Researcher: This site on a cyclophilin-like domain-containing protein from Bacillota mixes aromatic rings with charges of both signs. How does a small helical binder cover the rings while accommodating the charges?

The target sequence is: MAYQGWTEPIEQVGATDESKNENSHAVDGRIKLTFNNEEVIVKMDDNPTSRDFIRLLPLTLTLEDYAGTEKINYLEKRLSTVDAPSGIDPSVEDFTYYSPWGNMAIFYKDFHYSNGLIKLGKIESGIEKLANMTGIFTVKIEKMD

The 64-residue starting minibinder is: MTLRERLEEIARTARSRSELFDRGSEAIEEYADENGIDDEAEIEALYDYARAIFKRRARELAQQ

Predicted structure:
């Protein structure tokens, strides 16, 4: 019987890009965190939530430790949760947004599955620089380019 | 005790921003469970309500 009449999911055939130009800055998809004369680079995912976060940049904000597993900041503005999964099980180096409280969270240890947690990107290197910071500290976040 | 009264008590007694938001989420989730609220938009509204109540206290605790 004609079972598999499906075509494979077409990865982006419609509405392709060429349209706009490359100044979409999706250029590298990277942002930079600067604190205490250190730098950490995050490779950003491309989803409605991460795009909203990037639109807020540059930001200067504080990070503080939560639970010995992550650094957090409670953002002043909610980010979009369109198309977000119900939750994720975060991994070390995940750069995330927790929608219930509207906070960003950067994981330097594993943590349990969390409803409302949305991955925005992943730290490429230097997570120990963040994990080793104590207390509340100021971070500048800006696009790489 | 109403949800509002509970949230206001949390705001008065929490000693850190982490405690404030942890106890807040517990209160919200318990309230939602007890009242059969599982709609995403309604739950988000409860969190927004709590953020408004917590706003001044969260700011105070950030300056410690």
């Amino acid at each position: 019987m004609a079972y598999q009449g499906w075509t494979e999911p077409i990865e982006q055939v419609g509405a392709t890009d060429e349209s706009k130009n490359e100044n979409s800055h999706a250029v590298d998809g990277r942002i930079k965190l600067t604190f205490n004369n250190e730098e950490v680079i995050v490779k950003m995912d491309d989803n409605p939530t991460s795009r909203d976060f990037i639109r807020l940049l540059p930001l200067t904000l504080t990070l503080e430790d939560y639970a010995g597993t992550e650094k957090i900041n409670y953002l002043e503005k909610r980010l979009s949760t369109v198309d977000a999964p119900s939750g994720i099980d975060p991994s070390v180096e995940d750069f995330t947004y927790y929608s219930p409280w509207g906070n960003m969270a950067i994981f330097y240890k594993d943590f349990h599955y969390s409803n409302g947690l949305i991955k925005l990107g992943k730290i490429e290197s230097g997570i120990e620089k963040l994990a080793n910071m104590t207390g509340i500290f100021t971070v500048k976040i800006e696009k790489m380019d | 005790m109403t949800l509002r009264e509970r949230l206001e008590e949390i705001a008065r007694t929490a000693r850190s921003r982490s405690e404030l938001f942890d106890r807040g989420s517990e209160a919200i989730e318990e309230y939602a469970d007890e009242n059969g609220i599982d709609d995403e938009a309604e739950i988000e509204a409860l969190y927004d309500y709590a953020r408004a109540i917590f706003k001044r206290r969260a700011r105070e605790l950030a300056q410690q």

Modeller: Its second and third helices surround target Trp101 with Phe21, Ser25, Ile28, Tyr47, Ala50, Arg51 and Phe54. Binder Arg17 and Asp48 form salt bridges with target Glu64 and Arg78, respectively. All structures and binding effects here are computed, not measured.

Researcher: What does Arg17Tyr/Tyr47Phe do to that binder?

Modeller: It comes out behind in the prediction. It removes the charge facing target Glu64 and the hydroxyl from a ring lying against target Pro100 and Trp101. The mutant has no reliable pose, and either mutation could be responsible.

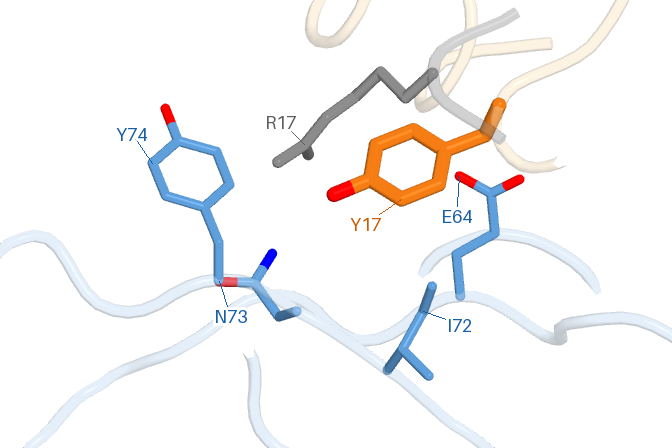
Arg17Tyr near target Glu64 and Tyr74, with the old side chain gray, the new one orange and target residues blue. Only one of the repeated predictions is pictured each time, with dashes for its possible hydrogen bonds; some don't hold up in repeat predictions, and the text doesn't count them.

Researcher: And Arg17Gln alone?

Modeller: Predicted affinity is much lower. Glutamine keeps this helix 2 position polar but cannot form the salt bridge with target Glu64. That may contribute, though the new contacts are uncertain.

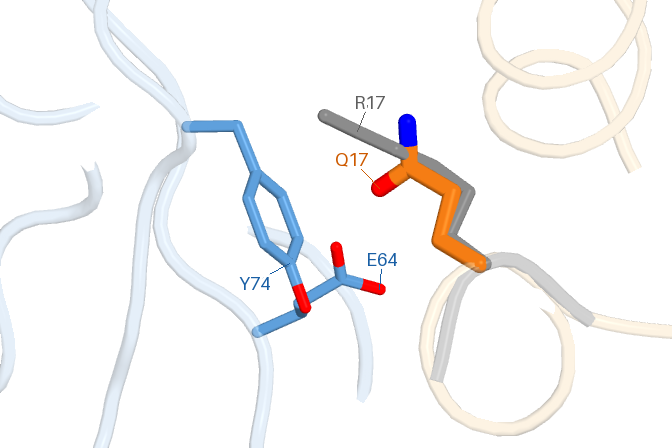
Arg17Gln overlaid on the earlier pose, beside target Glu64 and Tyr74.

Researcher: What about Phe21Trp?

Modeller: It is predicted to weaken binding. Binder Phe21, on helix 2, rests against target Tyr74 and Trp101 and hydrogen-bonds to the latter through its backbone. The larger indole may fit poorly, but no dependable pose confirms that.

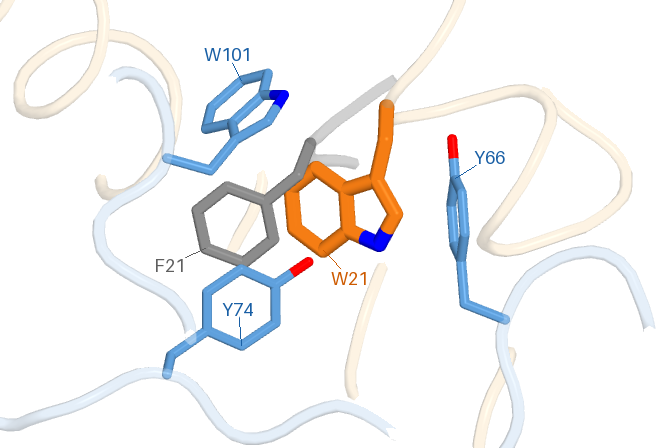
Phe21Trp with target Tyr66, Tyr74 and Trp101.

Researcher: How does Tyr47Ile fare?

Modeller: It comes out far behind in the prediction. The helix 3 tyrosine lies against target Pro100 and Trp101. Isoleucine's placement is unresolved, but a short, branched side chain probably cannot replace that broad ring face.

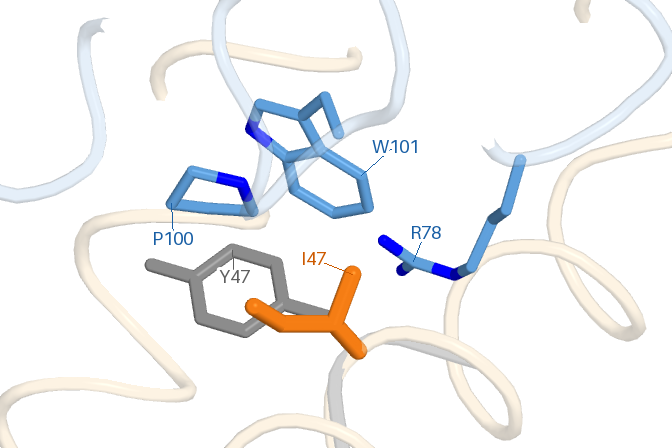
Tyr47Ile overlaid on the earlier pose, near target Pro100 and Trp101.

Researcher: And Arg17Val?

Modeller: It is expected to reduce affinity, so the starting design remains the current lead. Valine gives up the salt bridge to target Glu64 and may be too short to compensate through packing, although its position is uncertain.

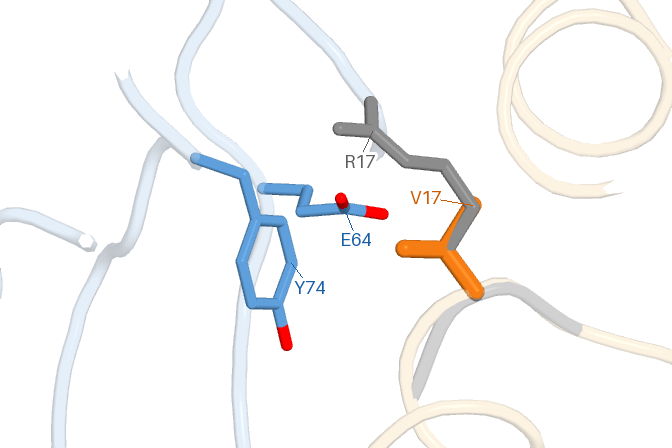
Arg17Val overlaid on the earlier pose, with target Glu64 and Tyr74.

Researcher: What happens with Arg17Leu/Ala62Ser?

Modeller: Predicted affinity is much higher, and this becomes the current lead. In place of the salt bridge, Leu17 nestles against target Asn73 and Tyr74 and makes a backbone hydrogen bond to Glu64. On helix 3, Ala62 only grazes target Ile136, whereas Ser62 makes a backbone hydrogen bond to target Thr62.

Binder Ser18 also gains hydrogen bonds to target Glu64 and Asp65, while binder Phe21 trades target Tyr74 for Asn103. Leucine's nonpolar reach plausibly suits the aromatic surface, but neither mutation can take sole credit.

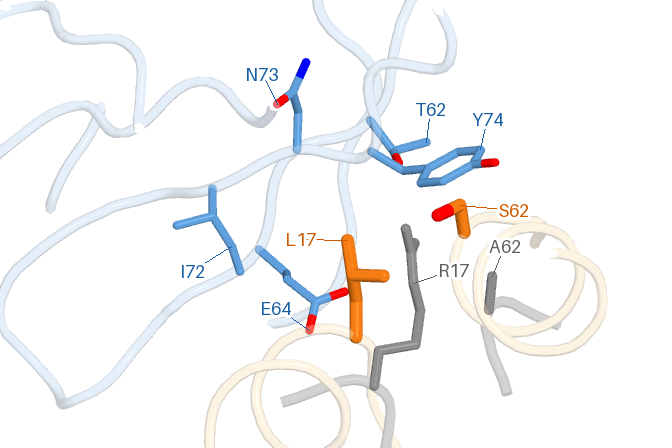
Arg17Leu/Ala62Ser with target Thr62, Glu64, Asn73 and Tyr74.

Researcher: On that background, what does Ser18Gly do?

Modeller: It is predicted to strengthen binding greatly and is carried forward. Ser18, on helix 2, hydrogen-bonds to target Glu64 and the Asp65 backbone and leans on Tyr66, while glycine merely brushes target Glu64, Tyr66 and Ile72. Elsewhere, binder Arg51 gains a hydrogen bond to the target Glu76 backbone.

The local losses do not explain the result. Perhaps removing the side chain lets the helix settle better, or avoids the cost of stripping water from a hydroxyl.

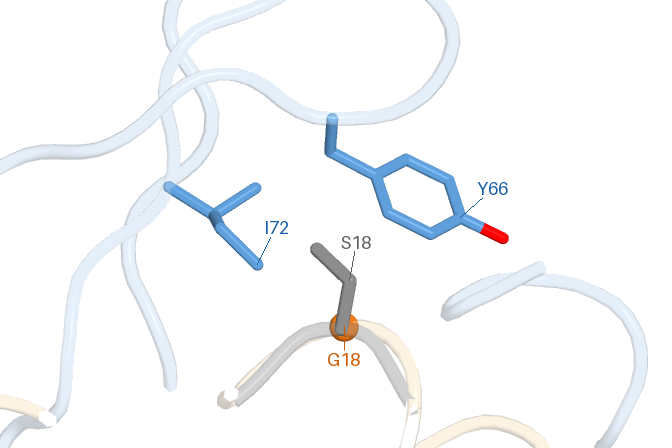
Ser18Gly near target Tyr66 and Ile72, with the old binder overlaid on the new pose.

Researcher: What about Gly18Ala/Phe21Lys?

Modeller: The pair is predicted to be very damaging. Phe21 now contacts target Ile72, Trp101 and Asn103, and lysine replaces its ring with a flexible, charged chain. Alanine adds bulk at binder position 18. Either could disrupt the fit, and no convincing pose emerges.

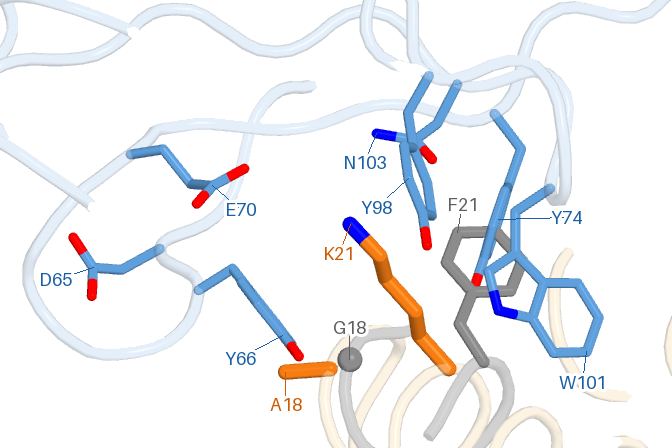
Gly18Ala/Phe21Lys with target Tyr66, Tyr74, Trp101 and Asn103.

Researcher: And Leu17Tyr/Phe54Val?

Modeller: This mutant falls far behind the current lead in the prediction. Tyrosine may crowd leucine's place against target Glu64, Asn73 and Tyr74, while valine removes a helix 3 ring from target Trp101. Without a trustworthy pose, both explanations are guesses.

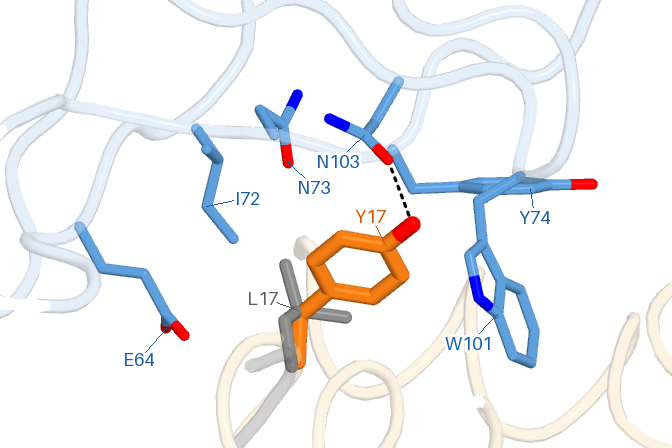
Leu17Tyr with target Glu64, Asn73, Tyr74 and Trp101.

Researcher: What does Asp48Trp do?

Modeller: It is expected to reduce affinity sharply. The helix 3 aspartate pairs with target Arg78, and a bulky neutral indole cannot supply that charge. Losing the salt bridge is a likely cause, though tryptophan's contacts are unresolved.

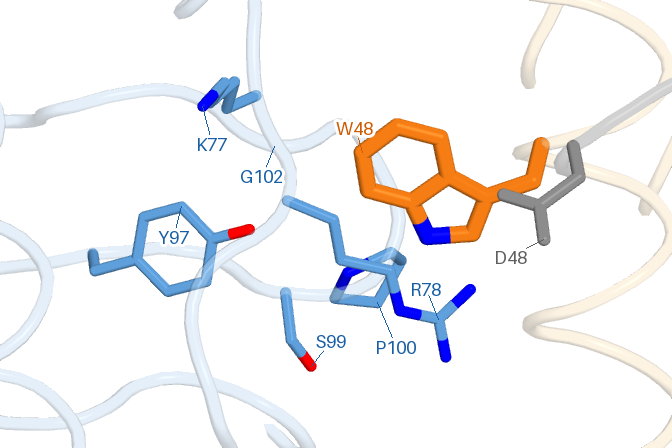
Asp48Trp with target Lys77, Arg78 and Pro100.

Researcher: How about Leu17Tyr/Lys55Arg?

Modeller: Predicted affinity is far lower. Lys55, on helix 3, only skims target Tyr74 and Glu76, and arginine preserves its charge. Replacing leucine beside target Asn73 and Tyr74 therefore seems the likelier cause, but tyrosine is not isolated and the pose is unreliable.

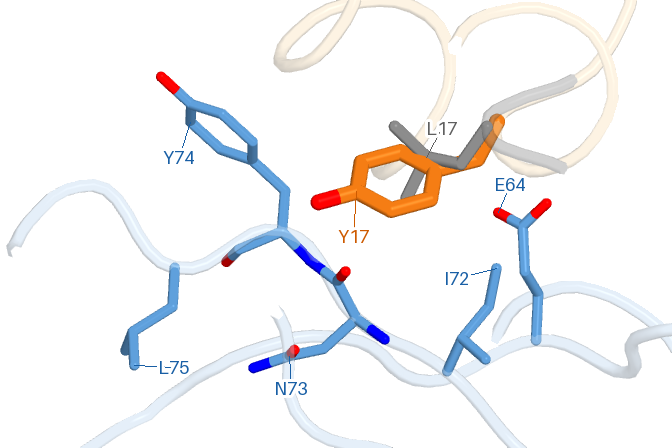
Leu17Tyr overlaid on the earlier pose, near target Glu64, Asn73 and Tyr74.

Researcher: And Leu61Arg?

Modeller: It is predicted to weaken binding substantially. Leu61, late in helix 3, lightly touches target Glu64 and Ile136, while arginine finds no stable partner and the binder shifts. Binder Ala58 loses target Tyr74, and binder Arg51 loses its Glu76 hydrogen bond and Arg78 packing. New contacts from binder Phe21 to target Tyr74 and binder Glu44 to target Arg78, including a salt bridge, apparently cannot compensate.

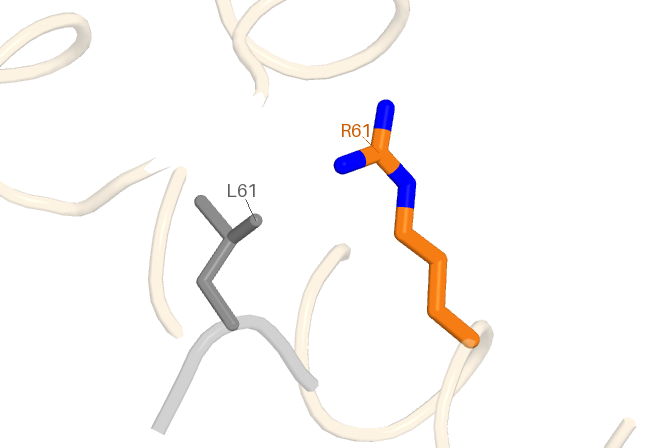
Leu61Arg with the old binder overlaid on the new pose and no target residue close enough to draw.

Researcher: What follows from Glu44Lys/Ser62Asp?

Modeller: It comes out far behind in the prediction. On helix 3, Glu44 has only glancing contact with target Arg78, and lysine puts a positive charge beside that arginine. Asp62 still hydrogen-bonds to target Thr62 but brings a negative charge near target Glu64. Repulsion at either site could explain the loss, despite binder Phe21 regaining target Tyr74.

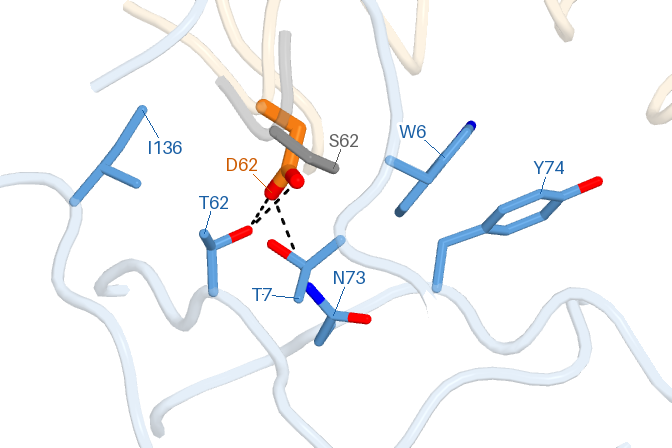
Ser62Asp with target Thr62, Tyr74 and Ile136.

Researcher: And Tyr47Asn?

Modeller: It is predicted to be highly damaging. Asparagine cannot be placed with confidence, but like isoleucine it lacks a ring to cover target Pro100 and Trp101. Together they suggest that neither polarity nor hydrophobicity alone replaces tyrosine.

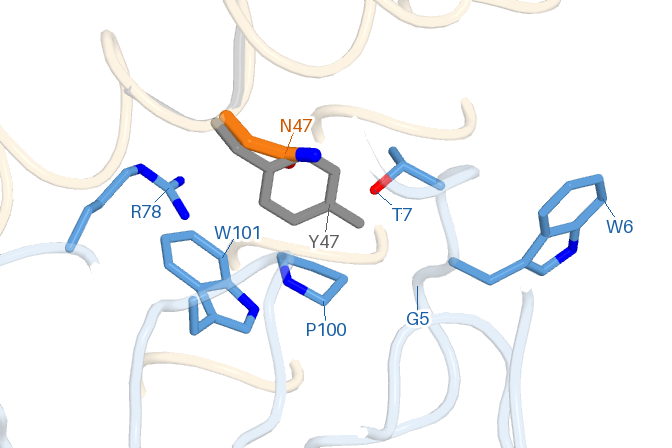
Tyr47Asn overlaid on the earlier pose, with target Arg78, Pro100 and Trp101.

Researcher: What about Leu17Arg/Ala58Val?

Modeller: That is expected to reduce affinity greatly. Both Leu17 and helix 3's Ala58 sit against target Tyr74. Restoring arginine may sacrifice nonpolar packing, or valine may crowd the ring. No reliable pose distinguishes these possibilities.

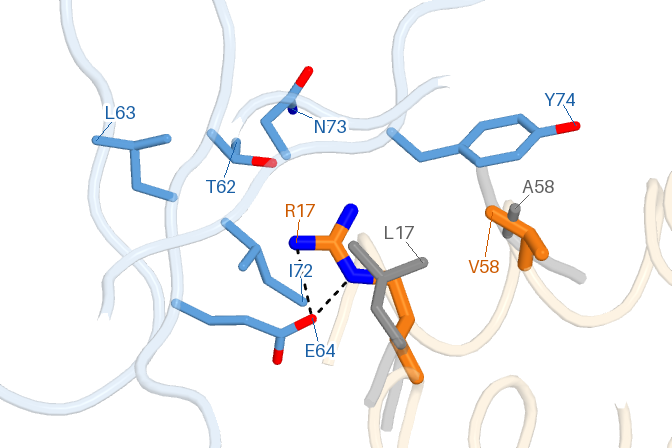
Leu17Arg/Ala58Val with target Glu64, Asn73 and Tyr74.

Researcher: And Glu29Met?

Modeller: It is predicted to be tolerated, with essentially no change, and the current lead stays. Neither side chain at this helix 2 position holds a lasting target contact, which probably explains the indifference.

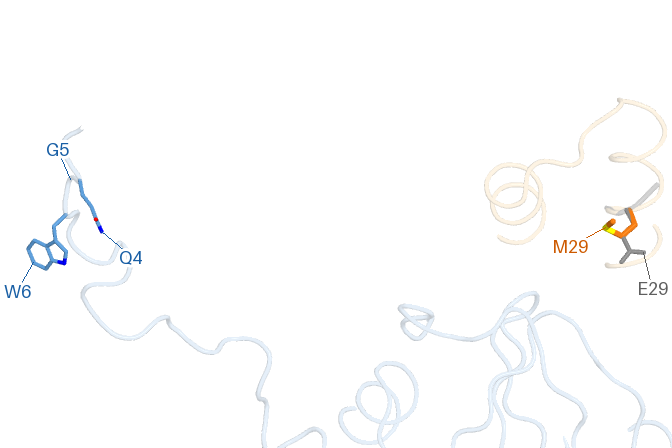
Glu29Met with target Gln4, Gly5 and Trp6.

Researcher: Which design is best overall?

Modeller: Arg17Leu/Ser18Gly/Ala62Ser, with a confidently modelled interface and much higher predicted affinity than the start.

Its sequence is: MTLRERLEEIARTARSLGELFDRGSEAIEEYADENGIDDEAEIEALYDYARAIFKRRARELSQQ

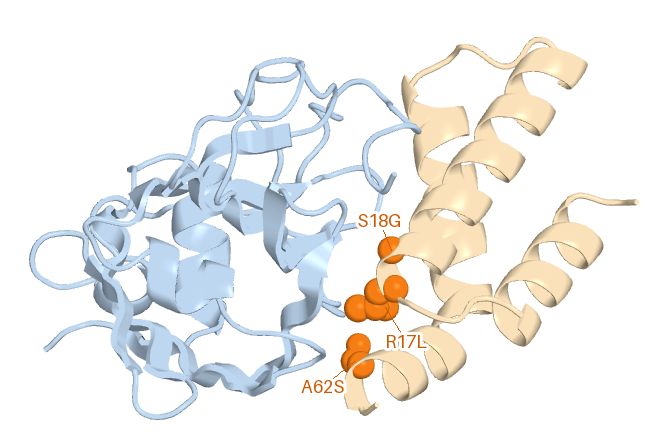
The final complex, with the target pale blue, the binder pale orange and side chains differing from the start as orange spheres.

Researcher: What does this target want from a binder?

Modeller: The predictions favor aromatic side chains at binder positions 21, 47 and 54 around target Trp101, supported by Ser25, Ile28, Ala50 and Arg51. They favor glycine at 18 and, as a pair, leucine at 17 with serine at 62. In the best model, binder Leu17 and the small Ala58 cover target Tyr74, binder Asp22 hydrogen-bonds to target Tyr66, and binder Asp48 and Arg59 pair with target Arg78 and Glu76.

They argue against enlarging binder Phe21 to tryptophan, removing the ring at 47, replacing the acid at 48 with a bulky neutral group, or putting arginine at 61. Less certainly, since the evidence comes from paired mutations, they disfavor tyrosine at 17 and like charges beside target Arg78 or Glu64.